Fitting a nanobody to the helical face of a Paracoccaceae HPt domain protein

This site poses a problem of mixed chemistry. Acidic side chains lie among nonpolar ones and an exposed tryptophan, so a binder has to cover greasy surface without stranding charges away from water or a partner. The target is an HPt domain-containing protein from Paracoccaceae, and the binder is a nanobody. Every structure and binding effect described here is predicted by computation, not measured at the bench.

Target sequence: MAQVSRLRCDEAMALDPARLVVLYAELGQDAAERVISAAMEDLAGHLNMLEDAATIGHRTRLRRTIAEICVLAEQVGLTSMVRVARHLAQCVEQDDPIAQSAVMARLGRIAERSLTEVWDLGDLSS

Starting nanobody: QVQLVESGGGLVQAEGSLRLSCLVSGDIFDDYTKGWYRQAPGKQREFVARIYLDGSLKYADSVRGRFTISKDNSKKTLYLQMGSLQPEDTAVYYCRLLGFRSYWGQGTQVTVSS

Numbering runs sequentially along each chain and follows no antibody scheme. In the starting model, binder T33 in CDR1 and Y52, L53 and S56 in CDR2 gather around target E112, R113 and T116. Binder Y37 in the framework, R50 in CDR2 and R96 in CDR3 converge on target D120, while much of CDR3 lies against target W119. Replacements are always in the binder, and each candidate is compared with the baseline, the best design up to that point.

S56W, in CDR2, is disfavored by the calculation. The serine hydrogen bonds to target R113, and with tryptophan in its place the complex has no reliably predicted arrangement. Trading a small hydroxyl for a bulky ring may cost that bond, but there are no new contacts to judge by.

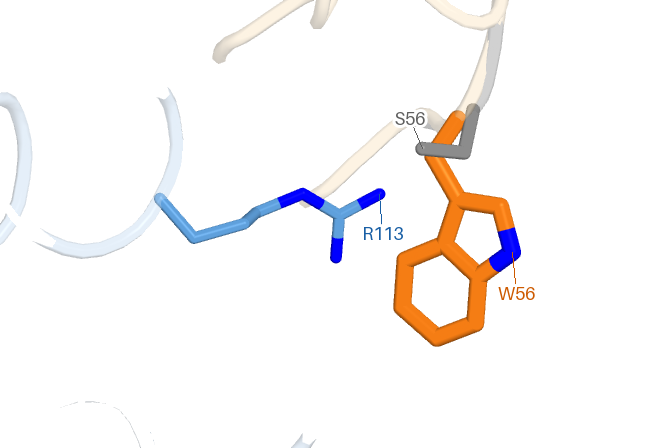
S56W laid onto the earlier design's pose near target R113, with the old side chain gray, the new one orange and target residues blue. In every panel, a dashed line is a polar contact in that particular model; only those that persist from model to model count as bonds in the text.

G99F, in CDR3, leaves the calculation essentially indifferent. Glycine hydrogen bonds to target W119 through its backbone, and phenylalanine keeps that bond while adding contact with target L115. The extra nonpolar contact brings no clear benefit here, so the starting design remains the baseline.

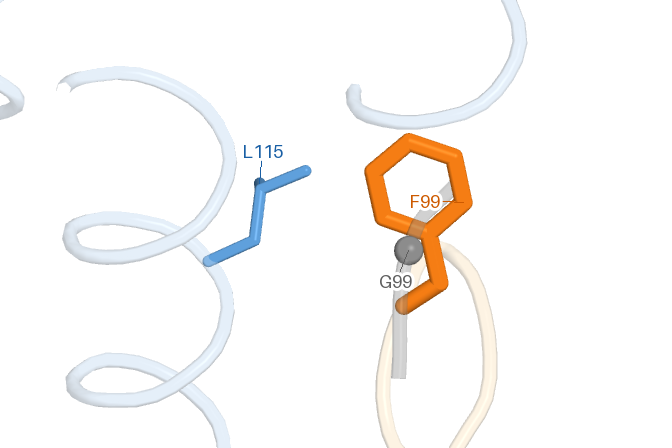
G99F beside target L115.

The combination S56W+L98T+F100A is favored and becomes the baseline. In CDR3, L98 lies against target T116 and W119; threonine keeps the W119 contact and hydrogen bonds to T116. F100 only grazes target M40, E41, L115 and W119, whereas alanine settles against M40 and E41 and makes a backbone hydrogen bond to target S37. W56 gives up the bond to R113 and finds no consistent partner.

Elsewhere, binder Y37 gains target L124 and binder R96 gains target D123, while binder T33 loses its contact with T116. Smaller side chains may let CDR3 seat more closely, but the gain cannot be assigned to any one replacement.

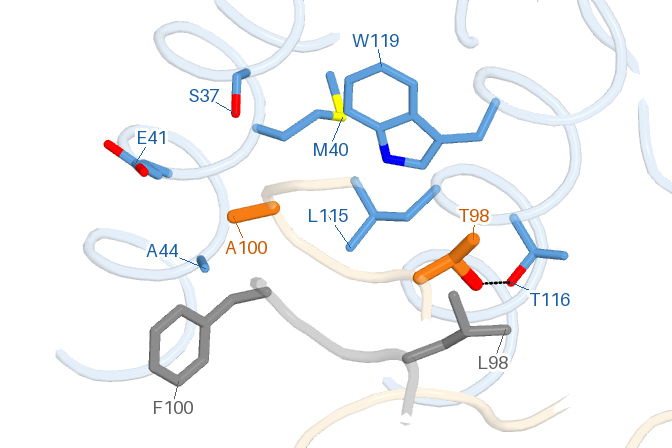
F100A and L98T with target S37, M40, E41, A44, L115, T116 and W119.

The calculation disfavors A100L. Leucine reaches target A44 but gives up the alanine's contacts with M40 and E41 and its backbone bond to S37, and binder R96 no longer rests against D123. A larger side chain seems to hold this part of the loop away from the helix.

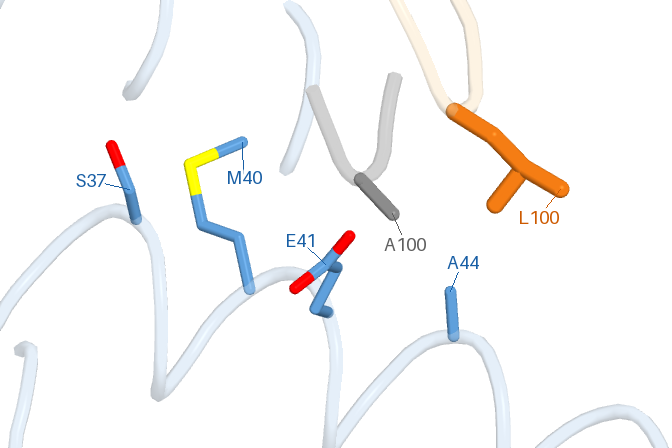
A100L near target S37, M40, E41 and A44.

R50Q+L53F+S102W is strongly disfavored. In the baseline, binder R50 forms a salt bridge with target D120 and touches T116, L53 meets target E112 through both side chain and backbone, and S102 in CDR3 sits against W119. The candidate removes a charge and adds bulk at two places, and no dependable binding geometry emerges. The blame cannot be divided among them.

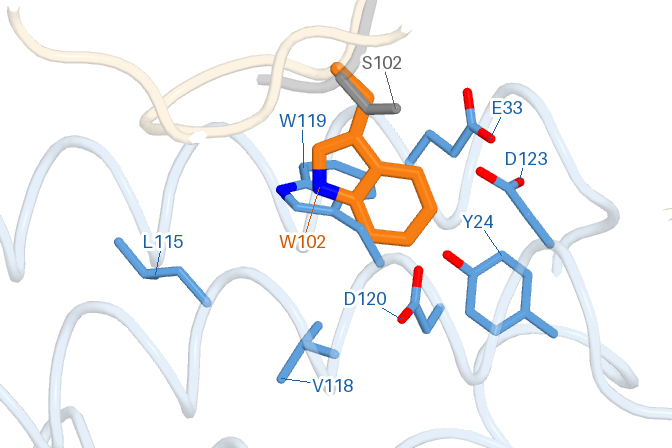
S102W overlaid on the earlier design's pose, near target L115, V118, W119, D120 and D123.

Y52H+L53Y+R96F is also heavily disfavored, with no trustworthy model of the complex. Binder Y52 had covered target E112 and R113, L53 had engaged E112, and R96 had lain against W119 while forming salt bridges to D120 and D123. Phenylalanine cannot pair with those aspartates, which is a plausible cause, though the CDR2 replacements may contribute.

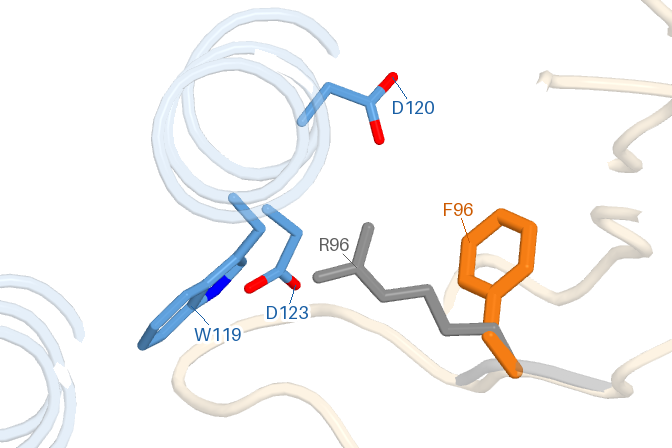
R96F overlaid on the earlier design's pose, with target W119, D120 and D123.

A100Q comes out disfavored. Like leucine, glutamine touches target A44 in place of M40 and E41 and loses the backbone bond to S37. The hydrogen bond from binder T98 to target T116 also disappears. A polar and a nonpolar side chain behaving so similarly suggests that size is the problem.

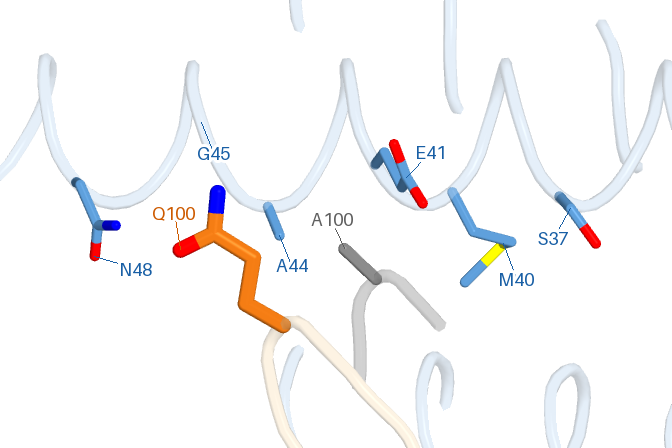
A100Q among target S37, M40, E41, A44 and N48.

With A100R, the calculation again disfavors the candidate. Arginine touches target E41 and A44 but forms no salt bridge with the glutamate, and the S37 and M40 contacts go. Neighboring binder R101 picks up E41, while binder Y37 and R96 lose their close contact with L124 and D123, respectively. Alanine stays, apparently because a small residue fits best.

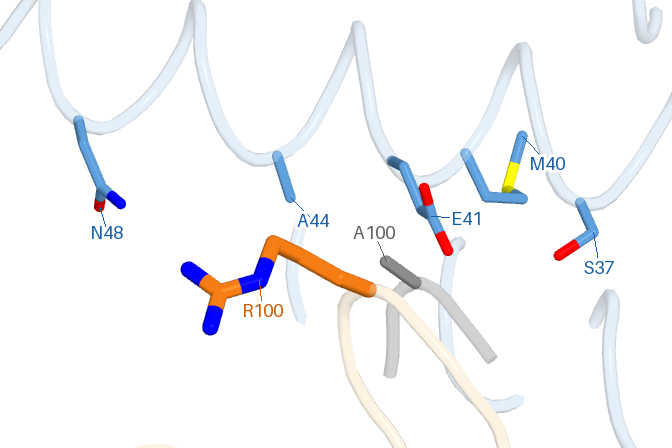
A100R near target S37, M40, E41, A44 and N48.

G99F, now made on the baseline carrying S56W+L98T+F100A, is strongly favored and is carried forward. The backbone bond to target W119 persists, and this time the ring touches target A44 as well as L115, spanning nonpolar surface on two helices. Binder R101 gains contact with E41, and framework W104 shifts from target D123 to L124. These changes come at the expense of the T98 bond to T116 and the A100 contact with M40.

The same replacement was neutral in the starting design, so its value depends on its surroundings. Removing the adjacent ring at position 100 may have made room for it, although the other two earlier replacements could also matter.

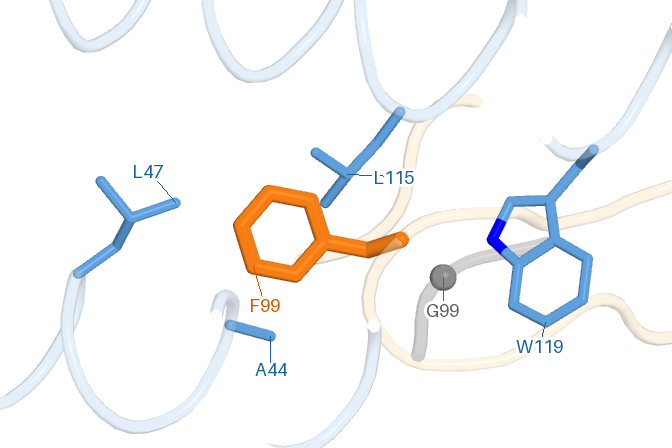
G99F with target A44, L47, L115 and W119.

F99H is disfavored relative to this new baseline. Histidine keeps target L115 and the backbone bond to W119 but does not reach A44. Binder framework residues Y37 and R45 both lose target L124, and R96 loosens against D123, although W104 gains contact there. A smaller, more polar ring is probably a poorer match for this nonpolar patch.

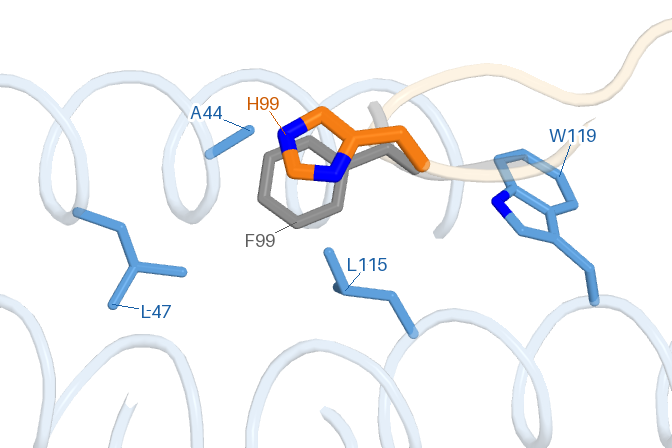
F99H with target A44, L47, L115 and W119.

The calculation disfavors the CDR3 charge reversal R101E. Binder R101 forms a salt bridge with target E41, and glutamate remains against that residue, now putting two negative charges close together. Swapping attraction for repulsion is the likely cost.

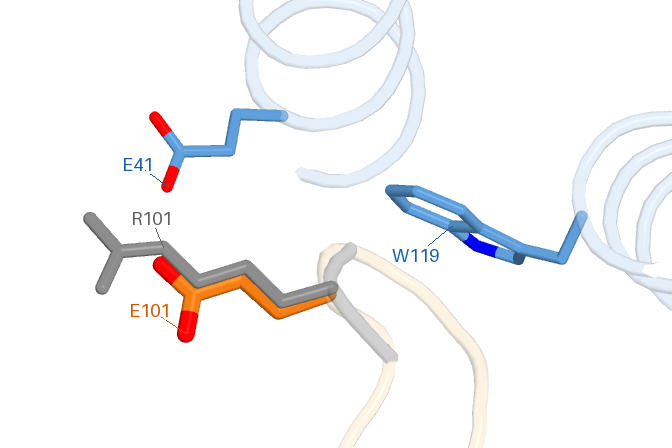
R101E with target E41 and W119.

R96E, another charge reversal, is disfavored by a wide margin. The arginine bridges to target D120 and D123, lies against W119 and hydrogen bonds to the W119 backbone. Glutamate would bring negative charge to an already acidic spot, and the prediction no longer settles on a convincing complex.

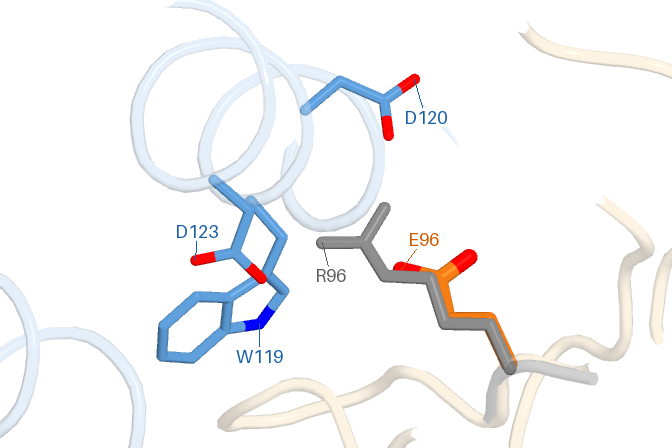
R96E placed on the earlier design's pose, beside target W119, D120 and D123.

On its own, R50Q is disfavored. Glutamine loses the salt bridge to target D120 and only brushes T116, where arginine made firm contact. Binder T98 regains its bond to T116 and W104 touches D123, but R96 slackens against D123. The charge at position 50 appears useful, though the modelled complex survives without it.

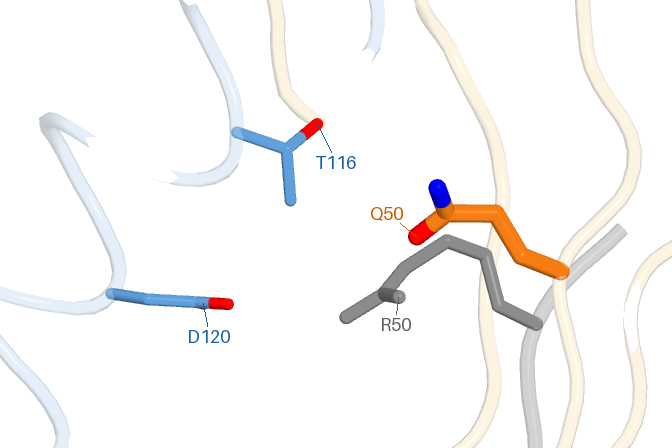
R50Q near target T116 and D120.

F99D is sharply disfavored by the calculation. Aspartate retains only the backbone bond to target W119, losing both A44 and L115. Farther away, binder Y37 and R45 lose target L124, and binder Y52 loses R113. A short, charged side chain presumably leaves the nonpolar patch uncovered and is itself poorly accommodated there.

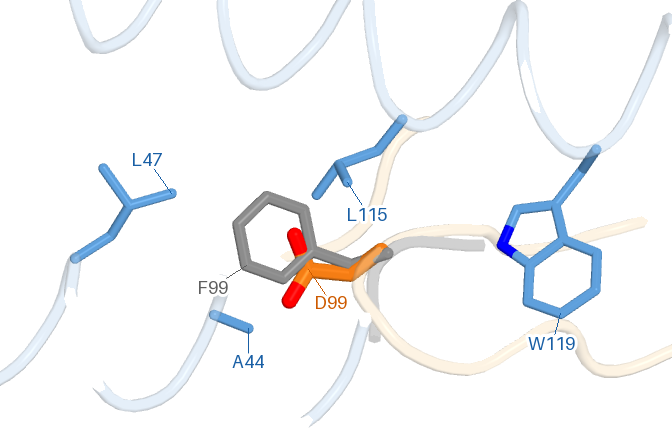
F99D with target A44, L47, L115 and W119.

For R96N, the verdict is strongly unfavorable, and the binder cannot be placed with any certainty. Asparagine is neutral and can hydrogen bond, but it lacks the length and charge with which arginine engages target W119, D120 and D123. Taken with R96E, this suggests that avoiding repulsion is not enough and that the arginine itself helps anchor the complex.

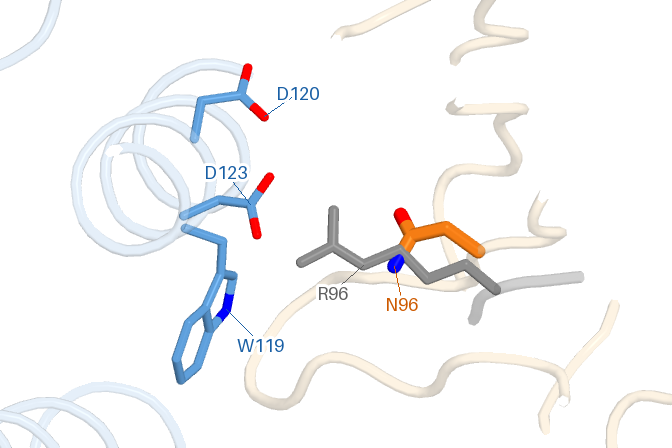
R96N placed on the earlier design's pose, beside target W119, D120 and D123.

The calculation strongly disfavors F99I. Isoleucine is hydrophobic, yet no credible arrangement replaces the one in which phenylalanine touches target A44 and L115. Branching next to the backbone and a shorter reach might both be awkward here, but without a reliable structure that remains a guess.

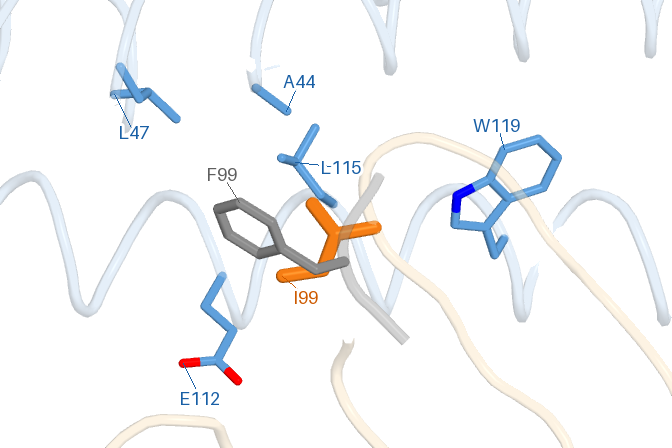
F99I with target A44, L47, E112, L115 and W119.

F99M is strongly disfavored as well. Methionine keeps target L115 and the backbone bond to W119, but touches E112 instead of A44. Binder A100 recovers M40, while binder Y37 and W104 lose L124 and binder S102 loses a hydrogen bond to target D123. Across the replacements at position 99, hydrophobicity alone looks insufficient; the flat, nonpolar ring that reaches A44 seems to be what counts.

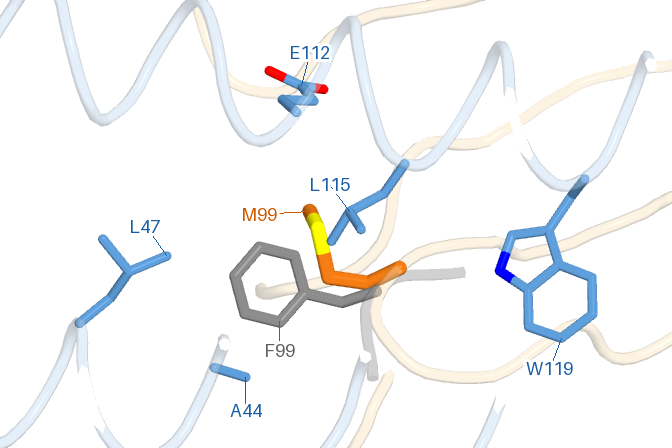
F99M with target A44, L47, E112, L115 and W119.

Y52F, which removes only a hydroxyl in CDR2, is disfavored. The ring still lies against target E112 and R113. Binder T98 regains its bond to T116 and W104 loses L124, but the contacts offer no clear explanation for the result.

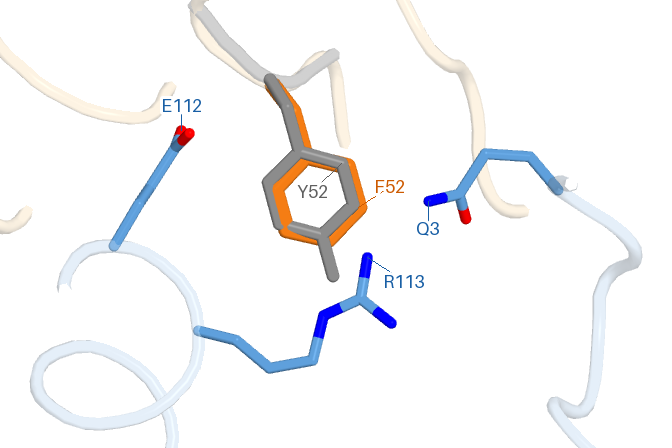
Y52F with target Q3, E112 and R113.

The calculation favors L53T, and it joins the baseline. Leucine lies against target E112 and bonds to it through the backbone. Threonine keeps both interactions and adds a side-chain hydrogen bond to the same glutamate, while binder T33 and T98 each gain a hydrogen bond to target T116. A small hydroxyl-bearing residue plausibly suits a carboxylate neighbor better than a purely nonpolar one does.

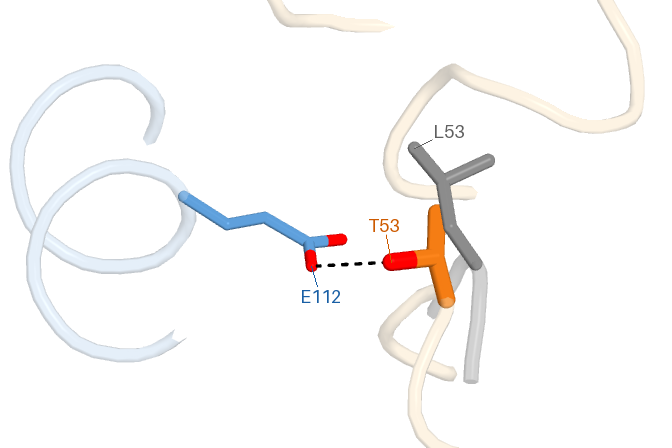
L53T beside target E112.

The best design overall therefore carries L53T+S56W+L98T+G99F+F100A. The calculation strongly favors it over the starting nanobody and predicts its interface with confidence.

Final nanobody: QVQLVESGGGLVQAEGSLRLSCLVSGDIFDDYTKGWYRQAPGKQREFVARIYTDGWLKYADSVRGRFTISKDNSKKTLYLQMGSLQPEDTAVYYCRLTFARSYWGQGTQVTVSS

In this model, binder W56 lies along the target loop at R8, C9 and D10 and hydrogen bonds to D10. Nearby, binder D54 bonds to R8 through the backbone and forms a salt bridge with target R113. Since S56W was disfavored alone and was kept only as part of a combination, its own contribution remains uncertain.

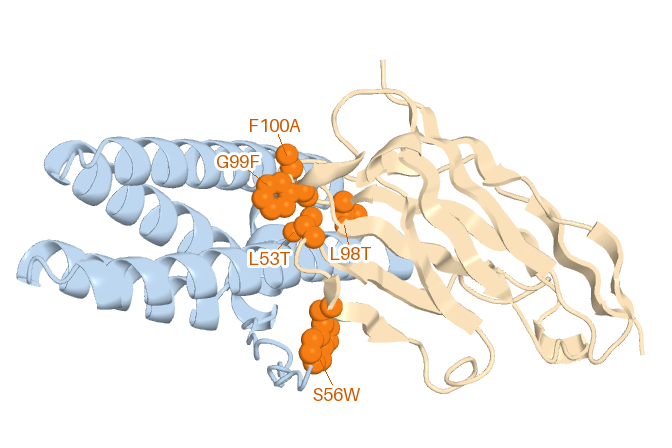
The whole final complex, with the target pale blue, the binder pale orange and side chains that differ from the start as orange spheres.

For this target, the predictions favor positive charge facing the acidic residues: binder R96 above all, at target D120 and D123, supported by R50 at D120 and R101 at E41. They favor phenylalanine at binder position 99, covering target A44 and L115 while its backbone bonds to W119, with a small alanine beside it at 100. Around target E112, R113 and T116 they favor hydroxyl-bearing residues, namely tyrosine at 52 and threonine at 53, with T33 and T98 also supplying modelled hydrogen bonds. Framework Y37, R45 and W104 complete the predicted interface around target D120, D123 and L124. The calculations argue against neutralizing or reversing the arginine charges as tried here, enlarging position 100 next to the helix, or trading the ring at 99 for a polar, branched or flexible side chain.